Biochemist: Which surface does this 63-residue minibinder cover on its target, the PAS fold-3 domain-containing protein from Limoniibacter endophyticus?

Target: MWTKSAGANMRTAFKELTQLRTAEQYLEPGFFSWDLAQGKIYADGNTADIFGHDLSLSASGLSLEHYLDRVHPEHRGRMARSIADTLMHGVPYHETYPVQRGDDFYHDVTVIGRCFRTTEGVPLHCSGVVIPHAEDRKDTDQILVHCLAVYDLAITSGNERLANQMLAVLASVNDMSAATGRLQ

Starting binder: MDLEKIKEAIEAVKDSKPGFIKSLFYVLKMSVIDENKDDPESAKLLRVGESKSADEAIKILEE

The two are predicted to dock like this:
């Protein structure tokens, strides 16, 4: 017998899985340009999402402090040294560190960059890419995300048999929540 | 970090890039702020990172 509380549990489970899928889609690689003369880092929307910065502020330029403040405290010293080495010696920057988007959770981010220099070796600006790593997830969450992708493709391609098979798989993955939330 | 190389880098850019100097001082400060406050080299780099000018930082590095 279906109950109203069982339906709320099913909706909550789907919301959580949708949020995980959406978060992964929105954390795509980003780009930045650092104007060393002004001391401002200009960044695109993907980089703003990765660091949890306001989009318009990121686009109009933030100081390096705003980015280092989002790096896990245990890694800030190492990052600062690597940035100093890049500024002083012209080595390409390539570092991975945990970044917090303004909540209590950190995700690994790889930053690759280099400085454009004068013929005298003085840095003018630096540019690079910010590559977010997918967070480790429960195997069930990853299975559900991939199953949803296959189901969407089956529907779009008109493969009714595959779509029905994937629907059965999706029901199995949600069995605990679906058993309590299924309307009969 | 090599203090003499840091002094050379600051001398090379002291007259041309105030935004660069500010960024360099910030990362020098942050590289040592939590590690070795009793270490004389770390204390000196902290003072350099807190400097208001390249000339002040150079004087600290020459002490």
């Amino acid at each position: 017998m279906w109950t109203k509380s069982a339906g709320a549990n099913m909706r909550t489970a789907f919301k959580e899985l949708t949020q995980l899928r959406t978060a992964e889609q929105y954390l795509e690689p980003g780009f930045f340009s650092w104007d060393l003369a002004q001391g401002k880092i200009y960044a695109d929307g993907n980089t703003a999402d990765i660091f949890g910065h306001d989009l318009s502020l990121s686009a109009s330029g933030l100081s390096l402090e705003h980015y280092l403040d989002r790096v896990h405290p245990e890694h800030r010293g190492r990052m600062a040294r690597s940035i100093a080495d890049t500024l002083m010696h012209g080595v390409p920057y390539h570092e991975t560190y945990p970044v917090q988007r303004g909540d209590d959770f950190y995700h690994d981010v790889t930053v690759i960059g280099r400085c454009f220099r004068t013929t005298e070796g003085v840095p003018l600006h630096c540019s690079g890419v910010v590559i977010p790593h997918a967070e480790d997830r429960k195997d069930t969450d990853q299975i559900l995300v991939h199953c949803l992708a296959v189901y969407d493709l089956a529907i779009t391609s008109g493969n009714e048999r595959l779509a029905n098979q994937m629907l059965a798989v999706l029901a199995s993955v949600n069995d605990m929540s679906a058993a309590t939330g299924r309307l009969q | 970090m090599d203090l003499e190389k840091i002094k050379e880098a600051i001398e090379a850019v002291k007259d041309s890039k105030p935004g660069f100097i500010k960024s360099l001082f910030y990362v020098l400060k942050m590289s040592v702020i939590d590690e070795n406050k009793d270490d004389p080299e770390s204390a000196k780099l902290l003072r350099v990172g807190e400097s208001k000018s390249a000339d002040e930082a150079i004087k600290i590095l020459e002490e």

Structural biologist: A largely hydrophobic patch, formed by helical target residues from L64 to H89 and loop residues including L36, A37, V122 and P123. The binder's second helix makes most of the contacts. All structures and effects here are a model's predictions, unverified by measurement.

Biochemist: The binder's Y26 rests against target L64, E65 and L68. Would you expect Y26H to help engagement?

Structural biologist: No, it should hinder engagement. The model finds no reliable placement for this candidate. Histidine is smaller and more polar, and probably covers the leucines less well.

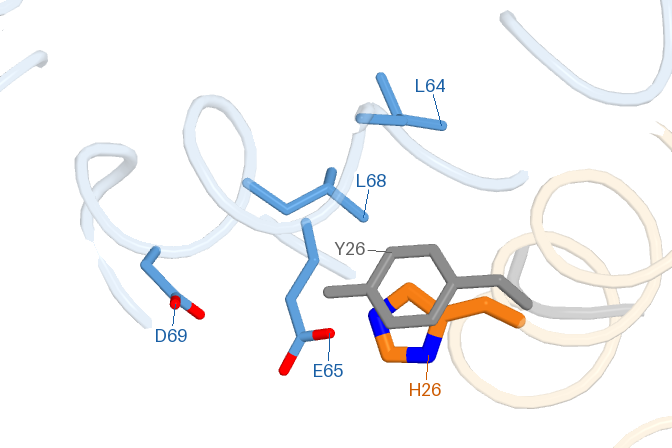
Y26H beside target L64, E65, L68 and D69, with the old side chain gray, the new one orange and target residues blue. The close-ups each come from a single predicted structure, whose polar contacts are dashed; the text follows the consensus of the predictions, so the two can differ.

Biochemist: A9, in the binder's first helix, grazes target M88. Does A9S make the association less stable?

Structural biologist: No, it is predicted to become more stable, so this candidate becomes the baseline. S9 sits more firmly against M88, which may help, though the hydroxyl has no evident partner.

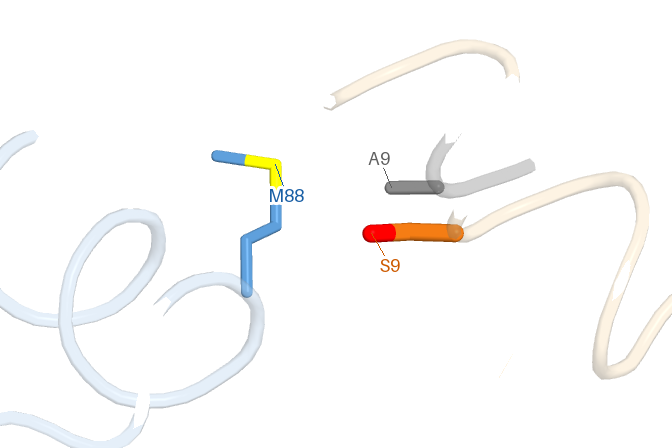
A9S next to target M88.

Biochemist: Binder F20 nestles against target L36, L87 and P123, with a backbone hydrogen bond to L36. Does F20E favour or disfavour binding?

Structural biologist: It strongly disfavours predicted binding, leaving no trustworthy pose. Burying a carboxylate among nonpolar side chains would cost hydration with little in return.

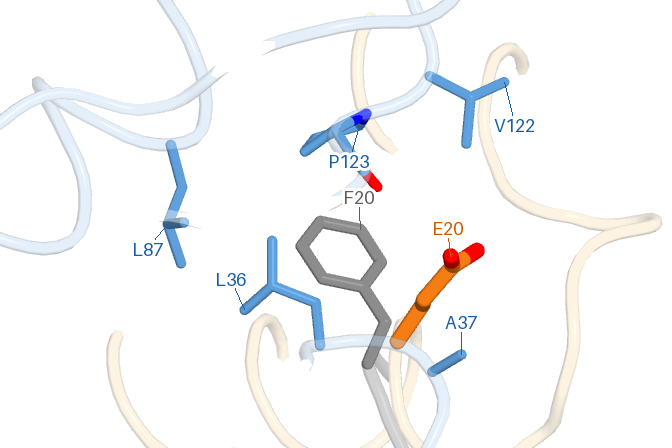
F20E among target L36, A37, L87, V122 and P123.

Biochemist: K5, in the binder's first helix, just brushes target H89. Does K5T weaken the interaction?

Structural biologist: No, the modelled interaction is essentially unaffected. T5 makes no lasting contact, but the lysine apparently offers little to lose. The baseline keeps K5.

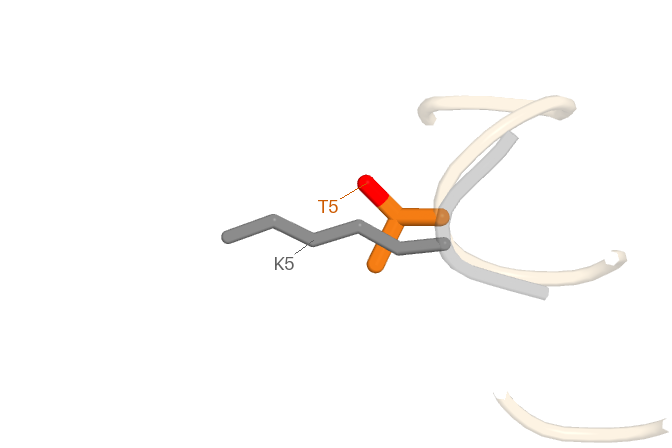
K5T, with the old binder overlaid on the new pose and no target residue near enough to draw.

Biochemist: On the same helix, A12 skims target V122. Is A12V predicted to strengthen or weaken binding?

Structural biologist: Neither; predicted binding stays about the same. Valine also only skims V122, so its extra carbons probably bury little surface. A12 stays.

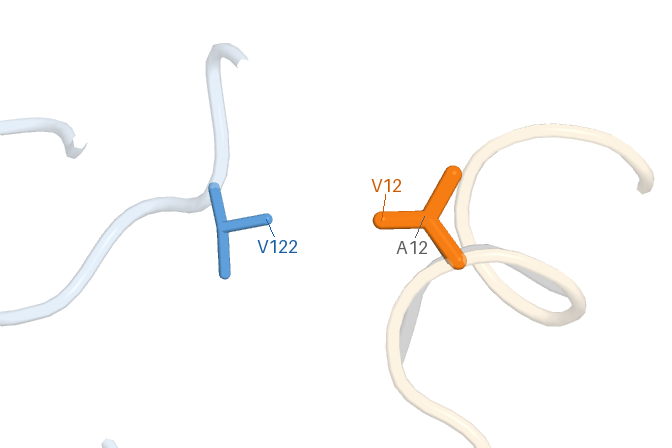
A12V near target V122.

Biochemist: Back to the binder's F20, against target L36, L87 and P123. Should F20D help engagement?

Structural biologist: No, it should hinder engagement severely, and the pose becomes uncertain. Like glutamate, aspartate removes the ring and brings charge to a greasy site, the likely problem for both.

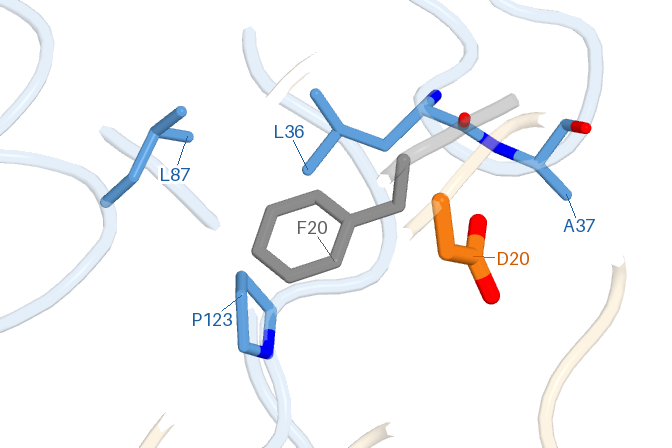
F20D among target L36, A37, L87 and P123.

Biochemist: D34, in a binder loop, has no consistent target contact. Does D34E destabilise the association?

Structural biologist: Yes, the predicted association is far less stable, with no dependable pose. The contacts don't explain why one extra methylene matters so much.

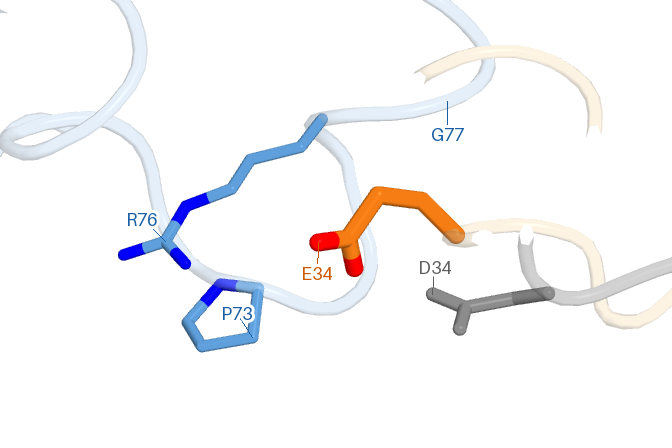
D34E near target P73, R76 and G77.

Biochemist: Comment on Y26T, which replaces the binder's ring lying against target L64, E65 and L68.

Structural biologist: It heavily disfavours binding in the model, which cannot place the binder convincingly. Threonine probably cannot span the leucines. Together with histidine, it suggests that this position needs a broad side chain.

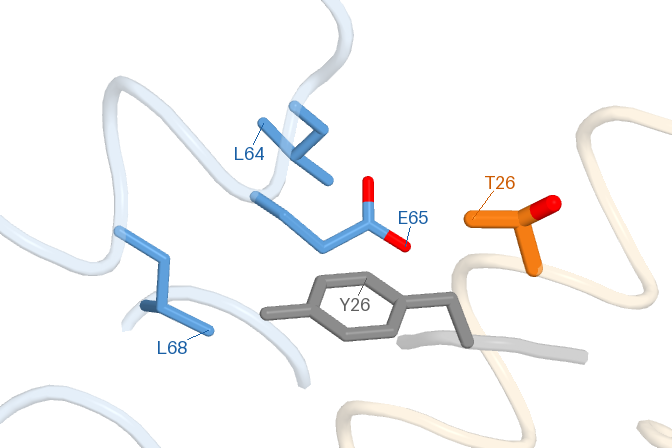
Y26T beside target L64, E65 and L68.

Biochemist: In the baseline, binder loop residue K17 leans on target A37. Does K17Q weaken the interaction?

Structural biologist: No, the interaction is predicted to tighten, and the baseline becomes A9S/K17Q. Glutamine still touches A37, while binder K5 gains contact with target M88. A neutral side chain might suit this nonpolar edge, but the contacts give no clear reason.

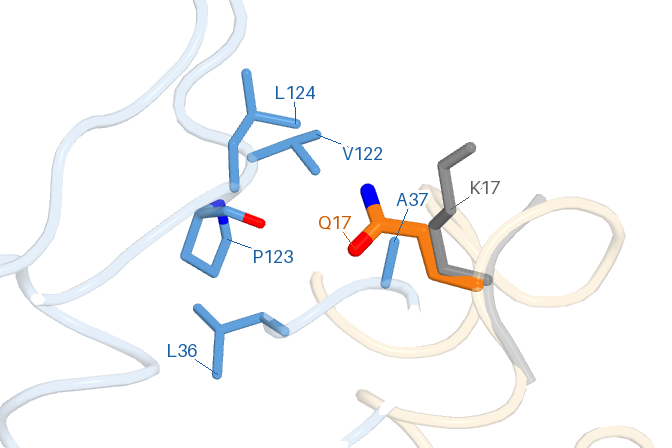
K17Q near target L36, A37, V122, P123 and L124.

Biochemist: V27, in the binder's second helix, meets target A80, I83 and A84. Would V27A strengthen or weaken binding?

Structural biologist: It is predicted to strengthen it, making A9S/K17Q/V27A the baseline. A27 touches only A84. Binder L24 now reaches A84 too, while binder V13 leaves target V122. Alanine may let the helices settle together better, and it generally suits a helix more than valine does.

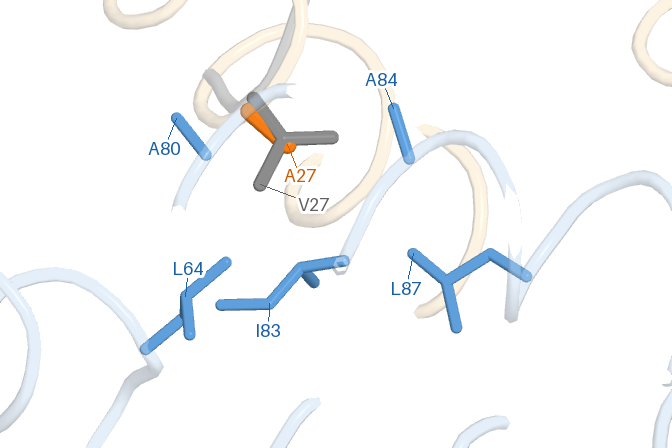
V27A facing target L64, A80, I83, A84 and L87.

Biochemist: So binder L24 now lies on target A84 and M88. Would you expect L24V to help?

Structural biologist: No, it should hinder engagement. V24 keeps M88 but trades A84 for L87. Binder S9 picks up M88 and L28 picks up A84, while K5 loses M88 and H89. The shorter, branched valine probably fits less snugly.

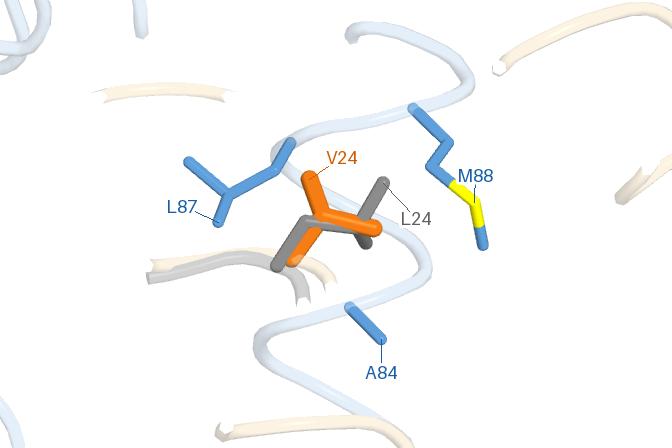
L24V against target A84, L87 and M88.

Biochemist: Does F20L, at the binder position facing target L36, L87 and P123, make the association less stable?

Structural biologist: Yes, the model makes it less stable, though less drastically than the acidic mutations do. Leucine keeps those partners and the backbone bond to L36, while binder S9 replaces K5 on target M88. Presumably leucine has suitable chemistry but fills the site less fully than the ring.

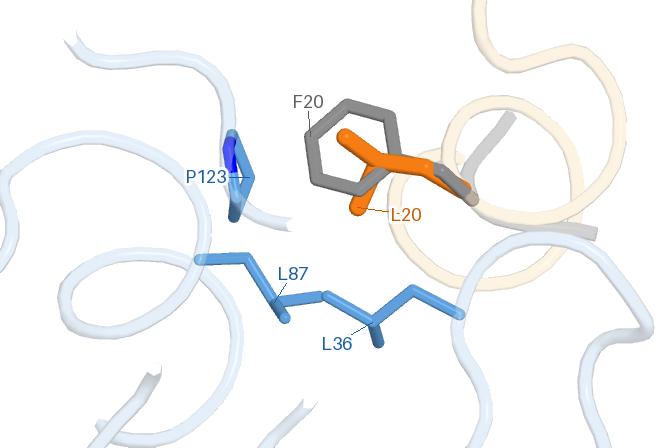
F20L among target L36, L87 and P123.

Biochemist: Binder S31 sits against target A80 and R81. Does S31A favour or disfavour binding?

Structural biologist: It does neither in the prediction, so S31 stays. Alanine keeps both contacts and its backbone accepts a hydrogen bond from R81, while binder S9 meets target M88. The hydroxyl looks dispensable.

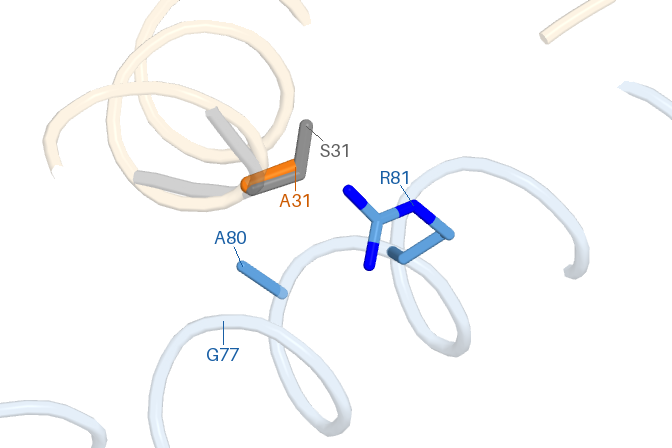
S31A beside target G77, A80 and R81.

Biochemist: In the present baseline, binder Q17 hydrogen-bonds to the backbone of target P123. Does the reversal Q17K weaken the interaction?

Structural biologist: No, the predicted interaction is essentially unaffected, and Q17 stays. Lysine returns to A37. Binder S9, L24 and L28 gain target M88, L87 and A84 respectively, while K5 loses M88 and H89. Glutamine's earlier advantage therefore seems uncertain, or dependent on the surrounding sequence.

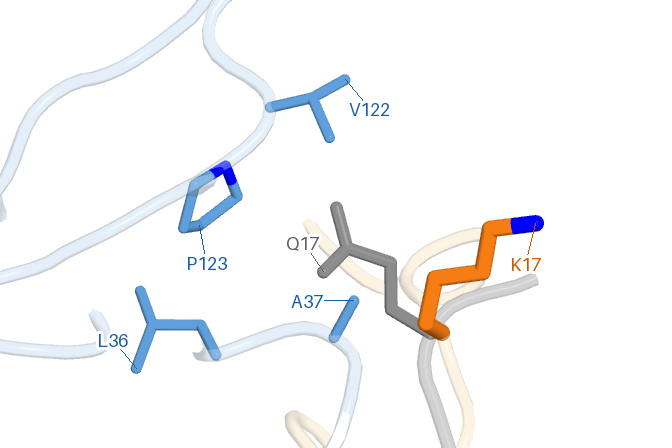
Q17K near target L36, A37, V122 and P123.

Biochemist: Would Q17E, changing that same hydrogen-bonding amide to an acid, strengthen or weaken binding?

Structural biologist: Neither; computed binding stays about the same, as does the baseline. E17 rests on A37, with the same gains elsewhere, and binder K5 loses target M88. Since either charge is tolerated, neither charge nor the P123 bond appears decisive.

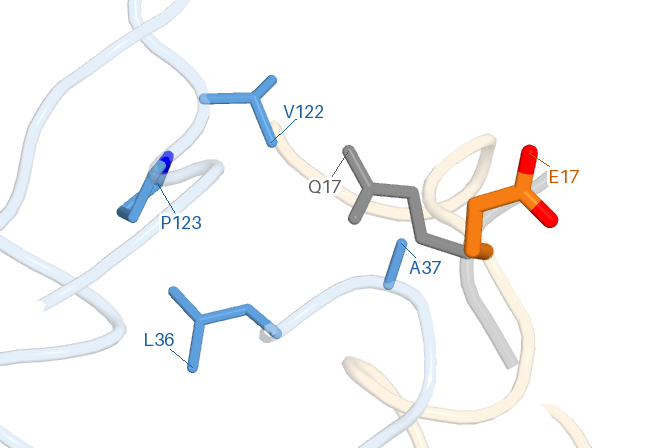
Q17E near target L36, A37, V122 and P123.

Biochemist: Binder K5 now touches both M88 and H89 on the target. Should K5P help engagement?

Structural biologist: No, predicted engagement seems unaffected, so K5 remains. Proline keeps only H89. As with threonine, the lysine's contacts look expendable, and proline is often tolerated near the start of a helix.

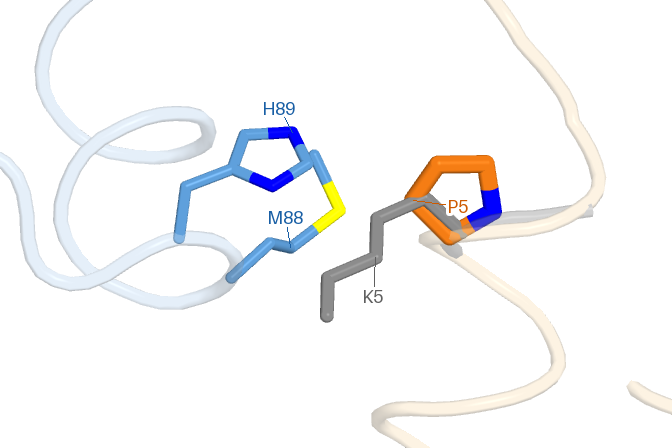
K5P beside target M88 and H89.

Biochemist: S23, in the binder's second helix, lightly touches target W34, G39, L64 and L87. Does S23W make the association less stable?

Structural biologist: Yes, far less stable in the model. Tryptophan presses on target W34, L36, G39, S63 and L64 and hydrogen-bonds to the L36 backbone. However, the backbone bonds from binder G19 to target A37 and from F20 to L36 disappear, as does the K5 contact with M88. The bulky ring probably wedges the helix away from that loop.

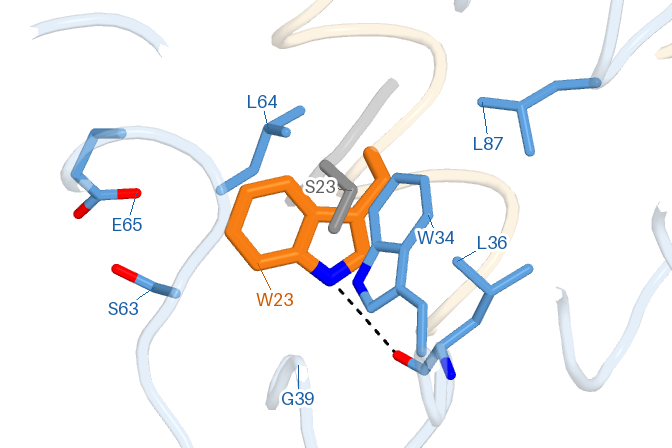
S23W among target W34, L36, G39, S63, L64, E65 and L87.

Biochemist: Which design comes out best overall?

Structural biologist: A9S/K17Q/V27A, with a confidently modelled interface and far better predicted binding than the start. S9 has no steady hold on M88 in this model, so the reason for its benefit remains uncertain.

Final binder: MDLEKIKESIEAVKDSQPGFIKSLFYALKMSVIDENKDDPESAKLLRVGESKSADEAIKILEE

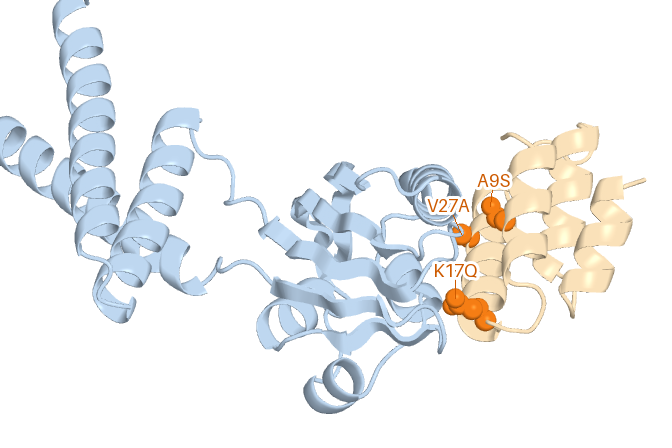
The final complex, with the target pale blue, the binder pale orange and the mutated side chains as orange spheres.

Biochemist: What does this target want from a binder?

Structural biologist: The predictions favour large aromatics at two binder positions: F20 against target L36, L87 and P123, and Y26 across L64, E65 and L68. They prefer leucine to valine at 24, over A84 and M88, and small residues at 23 and 27. The backbone bonds from binder G19 and F20 to target A37 and L36 look worth preserving. Binder I6 on target M88, M30 on L68 and the E35 salt bridge to R81 persist, though no mutation tests them.

Serine is preferred to alanine at binder position 9, while 5, 12, 17 and 31 look more forgiving. The predictions argue against acids at 20, shrinking either aromatic, tryptophan at 23 and, for unexplained reasons, glutamate at 34. A close fit along the second helix appears to matter more than added contacts.